# A nanobody interface on a Rheinheimera toxin

The target is a toxin from Rheinheimera, or possibly one domain of it. Its site combines strand residues L4 and L6 with helical surfaces running from K11 to L22 and from E27 to L38.

Target sequence: MLTLQLSEQSKEDLTVIADFTLAEFGEYQAYIYYQQLLKMFDLLCTQPLLGKDCSDIRTGVRRIVHRSHCIYYRVKGDTLLILRILSRWQDPLAKLR

Starting nanobody: EVQLVESGGGVVQPGGSLRLSCVASRIPSSNYIIAWYRQTPGNQRDWLATIFFSSSAIYADSVKGRFTVSRDNAKNTVYLQMNSLRPEDTALYYCRDMINNYWGQGTLVTVSS

Predicted starting complex, target first:
Amino acid sequence: MLTLQLSEQSKEDLTVIADFTLAEFGEYQAYIYYQQLLKMFDLLCTQPLLGKDCSDIRTGVRRIVHRSHCIYYRVKGDTLLILRILSRWQDPLAKLR
Amino acid sequence: EVQLVESGGGVVQPGGSLRLSCVASRIPSSNYIIAWYRQTPGNQRDWLATIFFSSSAIYADSVKGRFTVSRDNAKNTVYLQMNSLRPEDTALYYCRDMINNYWGQGTLVTVSS
Repeated sequence: MLTLQLSEQSKEDLTVIADFTLAEFGEYQAYIYYQQLLKMFDLLCTQPLLGKDCSDIRTGVRRIVHRSHCIYYRVKGDTLLILRILSRWQDPLAKLR
Repeated sequence: EVQLVESGGGVVQPGGSLRLSCVASRIPSSNYIIAWYRQTPGNQRDWLATIFFSSSAIYADSVKGRFTVSRDNAKNTVYLQMNSLRPEDTALYYCRDMINNYWGQGTLVTVSS
């Protein structure tokens, strides 16, 4: 329903994730994980309230966990904006500020 | 109306090279992730390679070392460089926008003497 957009930072995050999963699991598994992540984005476009409210980090921000990563996003008009895709071990305050 | 257009297919001899192009006309430059697939008659589409927003790319084992994917953001174009072509590389080649889940029309590559 909503239109998907990725921030410039989240595009870089996807590249980092691809490099990491390639190094750890090989190219086919990196491809599969990446496809699953993109499917999660599609799900959020239809059900944007699935993620947990993270207004303590930034007003309007929501978070959903997918495997080893947290997807940080917000709704802006008719747009679902992916802000960051961080490892669950990264400090979101340092990356979202 | 058509967002991805493949080109560069043709007839080439075994051991030859071809460069395929995938032009993205909907979104400028680096706002997409492109994968290449190929399909032979009676079979499903096989994944070959994916290039991410940067030049980082991943490859299927069957083409690793022979095929290289690259991006020219100024032309909104992704290339598939195919070297050391074999008759089994004969197929219809597609590019796919992984963000928007859109497929091109395909370009035919025939490797034969």

All structures and binding effects here are computed, and none is measured. Numbering is sequential along each chain rather than by an antibody scheme. Substitutions are always in the binder, and each mutant is compared with the parent, the best design up to that point.

## CDR2 and CDR3 side chains

F53G, in CDR2, reduces predicted binding. The phenylalanine rests against target L6, K11 and L14, and with glycine the binder has no reliable placement. Lost nonpolar contact and a looser backbone could both contribute.

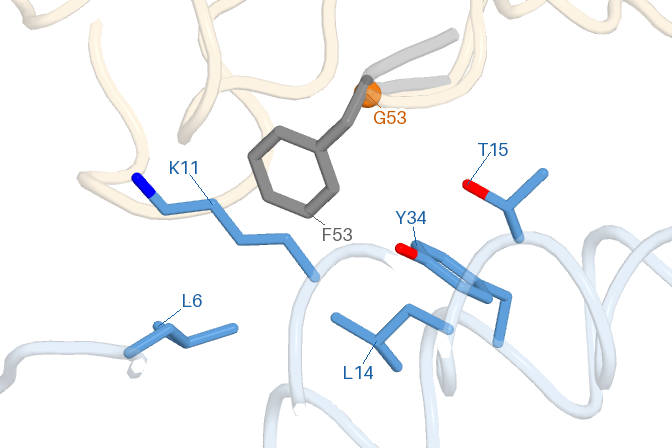
F53G laid onto the parent's pose, with the old side chain gray, the new residue orange, and target L6, K11, L14, T15 and Y34 blue. These views use one predicted model apiece and draw its polar contacts as dashes; the discussion ignores those that don't recur across predictions.

With M98D in CDR3, the modelled interface improves. Methionine lies against target L38; aspartate keeps that contact while also touching and hydrogen bonding to target Y34. An acceptor near the tyrosine hydroxyl plausibly outweighs the contacts lost elsewhere, between binder F53 and target L14 and between binder I58 and target E27. This mutant becomes the parent.

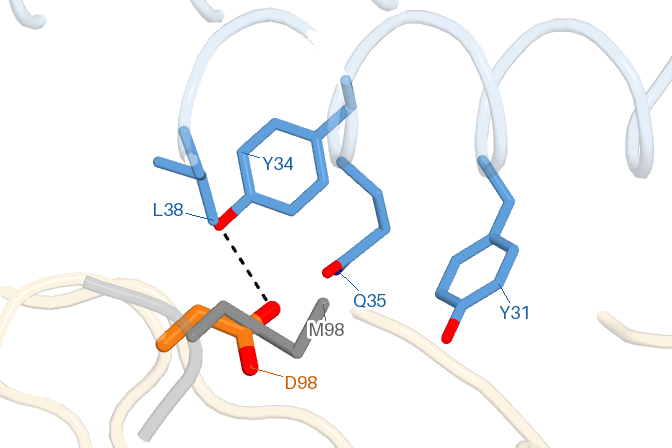
M98D beside target Y31, Y34, Q35 and L38.

I99L is predicted to be tolerated. Either aliphatic side chain reaches from CDR3 to target L6, and the parent keeps isoleucine.

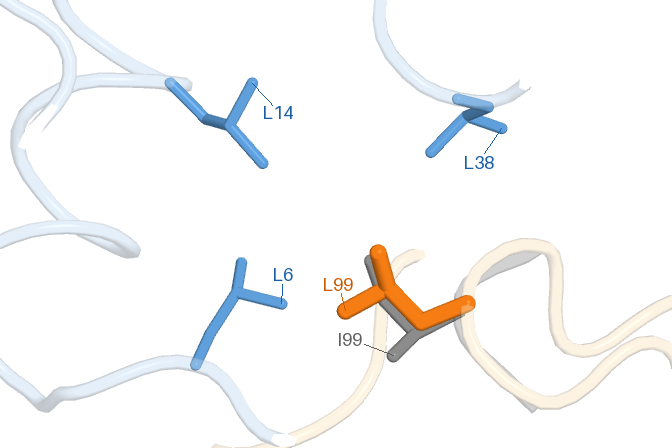
I99L with target L6, L14 and L38.

Predicted affinity increases with I58L in CDR2, which is carried forward. Both isomers touch target L22, A30 and Y31, so the contacts do not explain the gain. Leucine branches farther from the backbone and may fit this nonpolar patch more comfortably.

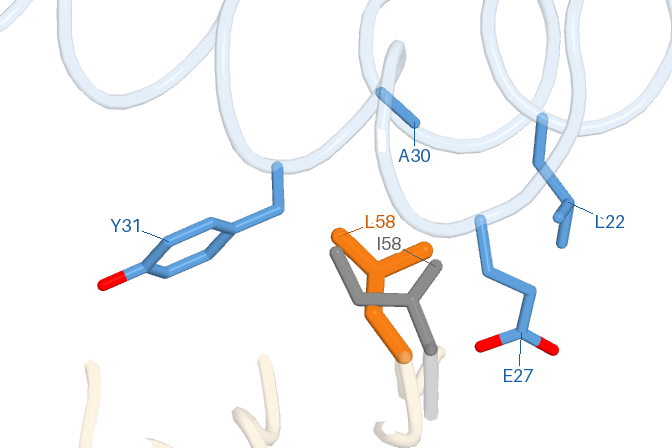
I58L among target L22, E27, A30 and Y31.

## The loops along the target helices

The combination P28T, I34M and S56T is predicted to be advantageous, and all three enter the parent. Binder positions 28 and 34, in CDR1, make no lasting target contact before or after. In CDR2, threonine preserves serine's hydrogen bond to target D19 and also packs against it, although no substitution can be credited individually.

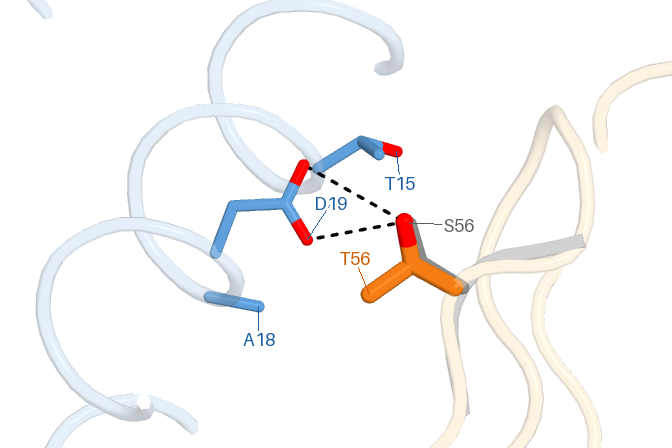
S56T near target T15, A18 and D19.

Together, F53L, D98Y and I99Q make the modelled interface deteriorate sharply, leaving no dependable pose. In the parent these positions touch target K11, Y34 and L6, respectively. Losing an aromatic ring, replacing a small acid with a bulky residue, or putting an amide beside a leucine could each be responsible.

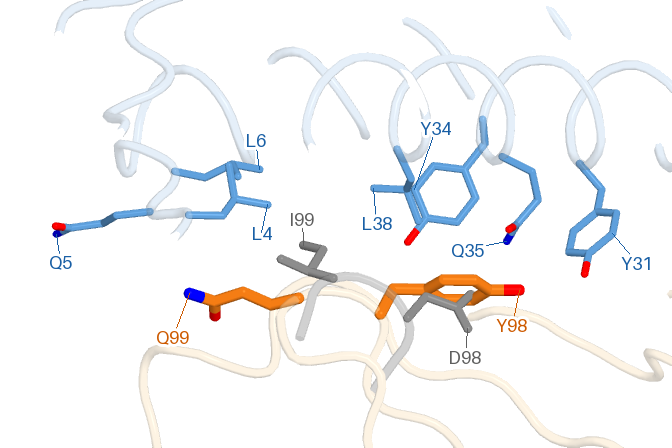
I99Q and D98Y laid onto the parent's pose, with target L4, L6, Y34, Q35 and L38 among the residues drawn.

N31D, in CDR1, leaves predicted binding essentially unchanged and is not kept. Asparagine hydrogen bonds to target E8, rests against target K11 and makes a backbone hydrogen bond with it. Aspartate loses these interactions and sits near the like charge of E8, so the contacts alone do not account for the neutral result.

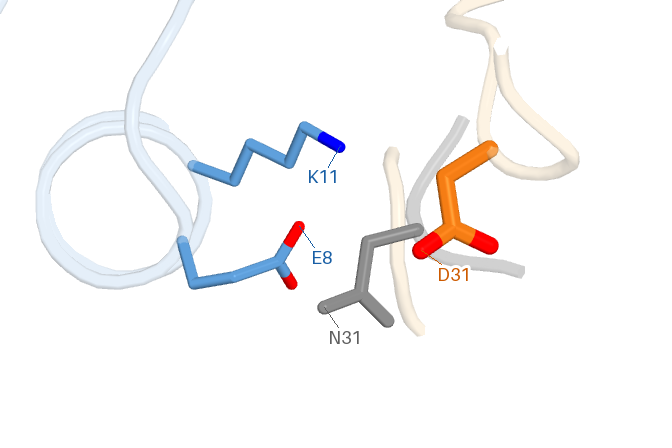
N31D next to target E8 and K11.

Computed binding goes up with D98E, giving a new parent. Aspartate in the preceding design only packs against target Y34, whereas glutamate also hydrogen bonds to target Y34 and Q35. The extra methylene probably brings the carboxylate within better reach of these donors. Binder T50 gains a hydrogen bond to target Y34, binder L58 now touches that ring, and binder Y32 meets target K11. Binder N31 and T56 lose their packing against target K11 and D19, respectively.

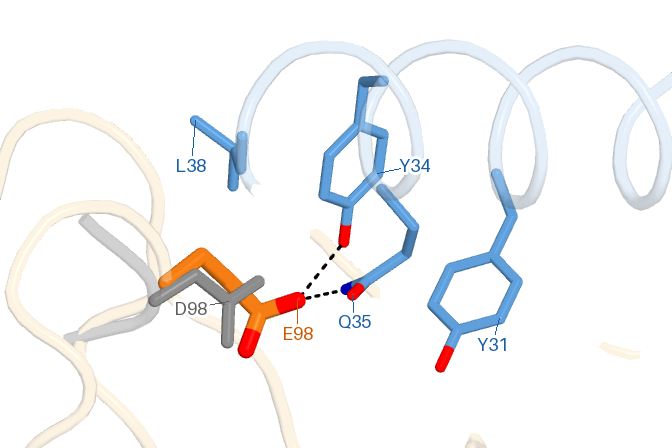
D98E with target Y31, Y34, Q35 and L38.

## The surface around target E27, Y31 and Y34

When S30D, L58I and E98L are combined, predicted affinity decreases greatly. Binder position 30 stays clear of the target, while isoleucine at 58 touches target E27 in place of Y34. Leucine at 98 contacts target L38 but cannot make glutamate's hydrogen bonds, and those from binder Y37 and T50 to the target tyrosines also disappear. The loss of this polar network is a plausible cause, though it is not isolated.

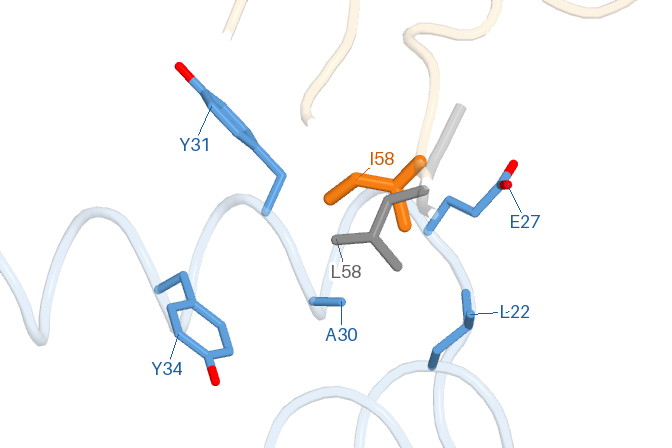
L58I among target L22, E27, A30, Y31 and Y34.

Y59I in CDR2 is predicted to be tolerated, and the parent stands. The hydrogen bond to target E27 comes from the binder's backbone and survives, which may explain why the ring is dispensable. Nearby, binder W47 gains packing against target E27 as binder K64 loses it.

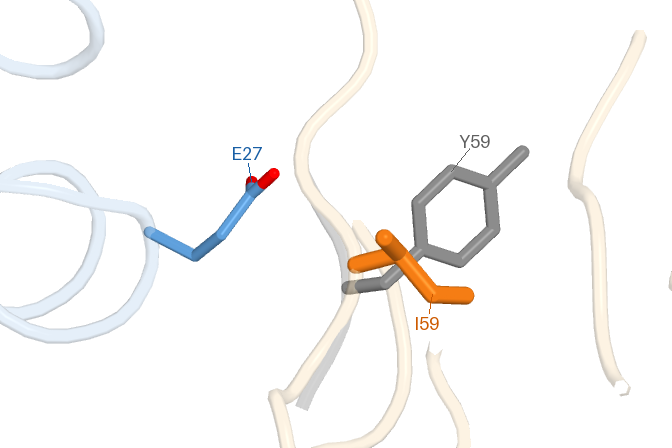
Y59I beside target E27.

L58G, Y59F and I99V together are predicted to be severely damaging, and no convincing complex forms. Glycine removes the side chain covering target L22, A30, Y31 and Y34, making it the likeliest cause. The milder changes at the positions facing target E27 and L6 may also contribute.

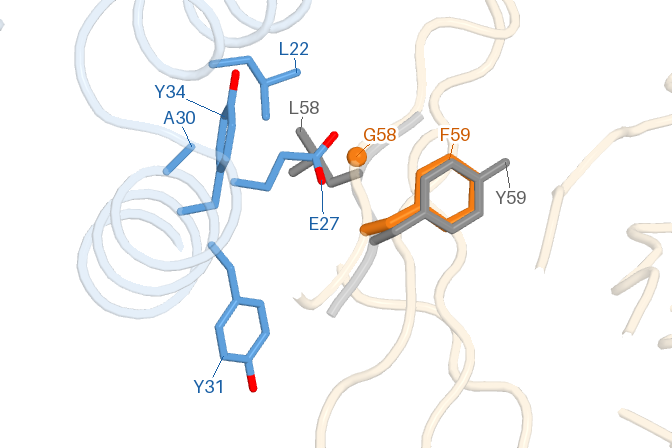
L58G and Y59F with target L22, E27, A30, Y31 and Y34.

Computed binding holds level with A57K, which is not adopted. Like alanine, lysine only grazes target L22 and E27, and it forms no salt bridge with the glutamate. Small gains elsewhere, including a hydrogen bond from binder Y32 to target K11, bring no predicted benefit.

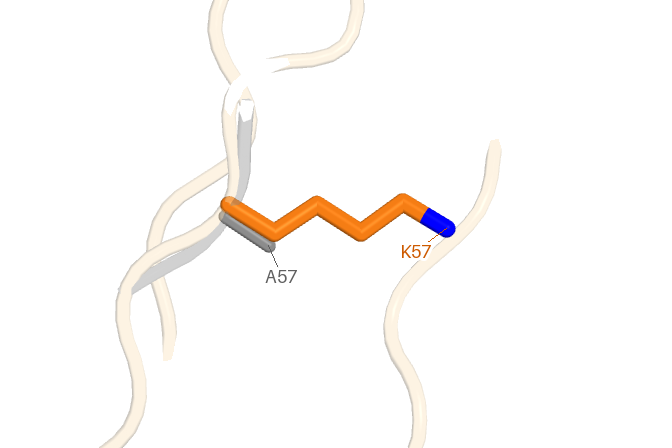
A57K, with no target residue close enough to be drawn.

## Aromatic and neighboring positions across the loops

With Y32V, F52Y and L58V, predicted binding is greatly reduced and the pose becomes uncertain. Valine at 32 cannot reproduce tyrosine's hydrogen bond to target E12 and offers less surface to target K11. Tyrosine at 52 adds a hydroxyl where phenylalanine meets target T15, A18 and Y34, and valine shortens the side chain at 58. Their separate effects are unknown.

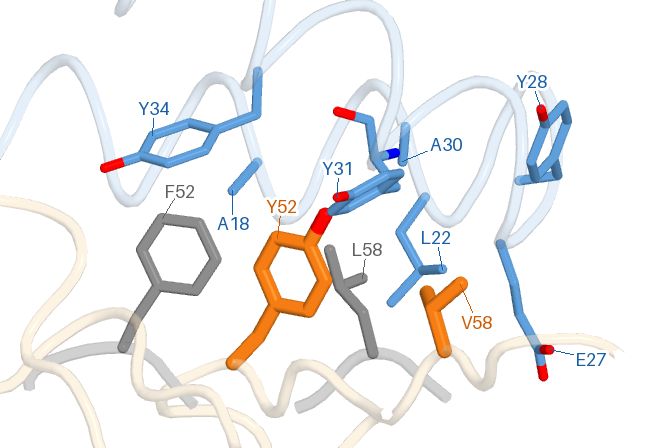
F52Y and L58V near target A18, L22, E27, Y28, A30, Y31 and Y34.

The modelled interface deteriorates markedly with Y32S, M34I and E98I. Serine gives up the contacts with target K11 and E12, while binder position 34 still makes none. Isoleucine at 98 lies against target Y34 and L38 without hydrogen bonding, and binder I33 loses target Y34. Nonpolar contact at 98 does not appear to make up for these combined losses.

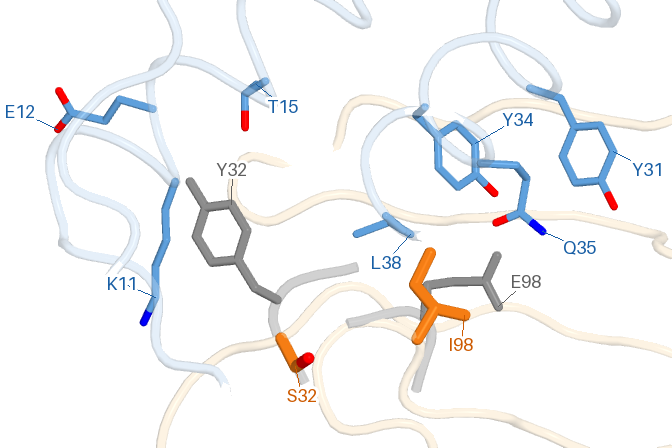
E98I and Y32S with target K11, E12, T15, Y31, Y34, Q35 and L38.

For A57I, Y59N and E98V, computed binding goes down steeply, with no credible pose. Binder positions 57 and 59, near target E27, each accepted a different substitution earlier. Suspicion therefore falls on valine at 98, which cannot replace the hydrogen bonds to target Y34 and Q35, but this remains an inference.

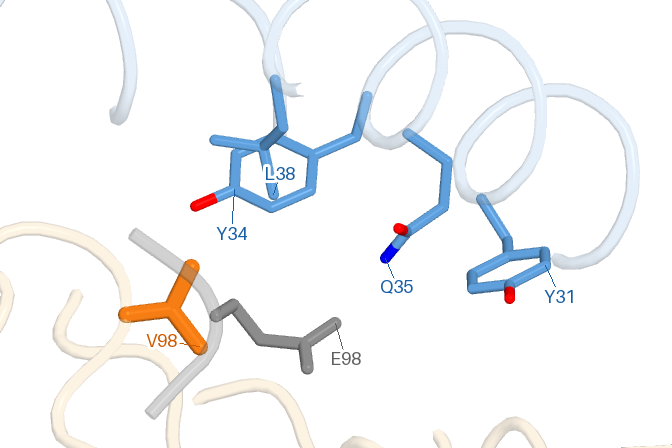
E98V beside target Y31, Y34, Q35 and L38.

Y32F, L58F and I99P are jointly predicted to be highly damaging. Phenylalanine at 32 lacks a hydroxyl and no longer engages target K11 or E12. The ring at 58 touches target A18 and E27 in place of L22 and Y34, and binder Y37 loses its hydrogen bond to target Y31. Proline keeps target L6 and adds L38, but may constrain CDR3. Any of these changes could contribute.

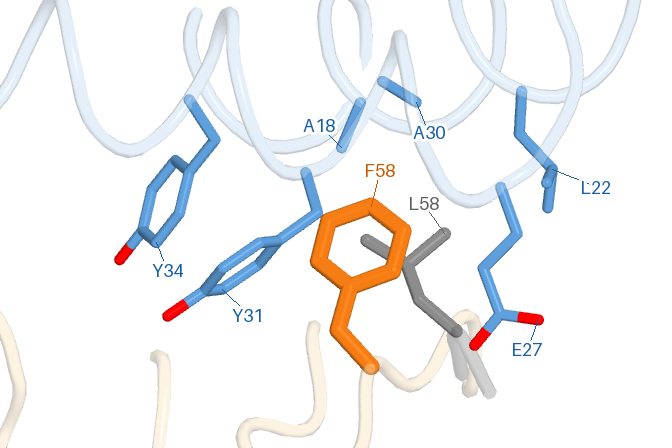
L58F among target A18, L22, E27, A30, Y31 and Y34.

S55G leaves predicted affinity about the same, so serine stays. Neither residue makes a sustained contact from this CDR2 position.

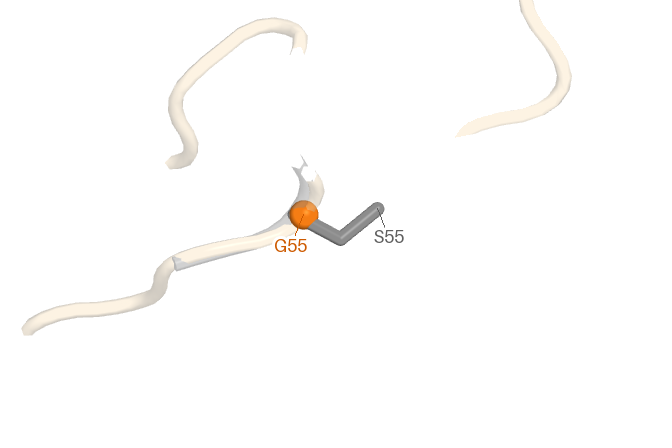
S55G, with no target residue near enough to show.

Predicted binding is unchanged by N31S, which is also left out. In this parent, binder N31 no longer engages the target consistently, and neither does serine.

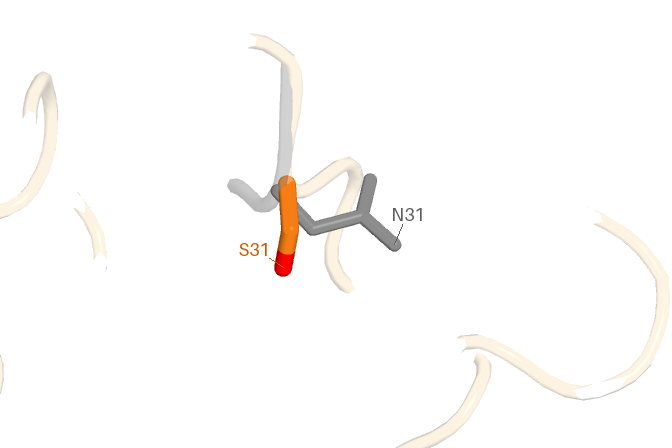
N31S, with no target residue within drawing range.

## What the target wants from a binder

The best design is the parent established by D98E. Relative to the start it carries P28T, I34M, S56T, I58L and M98E, with greatly improved predicted binding and a confidently modelled interface.

Final sequence: EVQLVESGGGVVQPGGSLRLSCVASRITSSNYIMAWYRQTPGNQRDWLATIFFSSTALYADSVKGRFTVSRDNAKNTVYLQMNSLRPEDTALYYCRDEINNYWGQGTLVTVSS

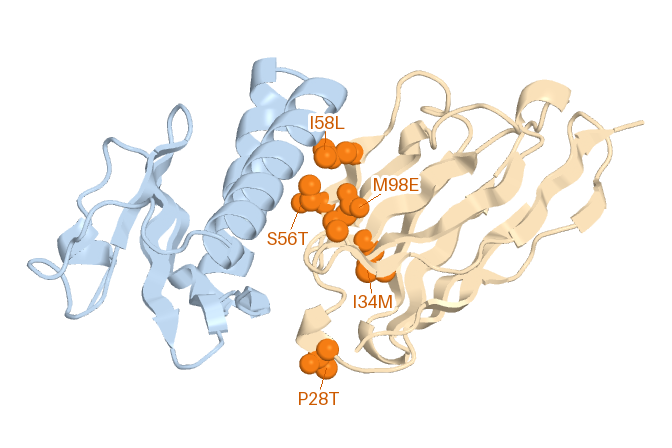
The whole final complex, with the target pale blue, the binder pale orange and the side chains that differ from the start as orange spheres.

The predictions favor a binder that surrounds target Y31 and Y34 with both nonpolar contact and hydrogen bonds. Single substitutions support an acid at binder position 98, preferably glutamate to reach target Y34 and Q35, and leucine at 58 against target L22, A30, Y31 and Y34. Binder I33, W47 and F52 add packing around these tyrosines, while binder Y37 and T50 hydrogen bond to them.

Around this center, the favored model pairs binder Y32 with target K11 and E12, binder T56 with target D19, and binder K64 with target E27 through a salt bridge. Isoleucine or leucine at 99 suits target L6. Binder positions 31, 55, 57 and 59 each tolerate the single changes tried, without predicted gain.

The predictions argue against glycine at 53, even though F53 makes no steady contact in the final model. They also disfavor hydrophobic replacements for E98, smaller or aromatic residues at 58, and loss of tyrosine at 32, although that evidence comes mostly from combined substitutions.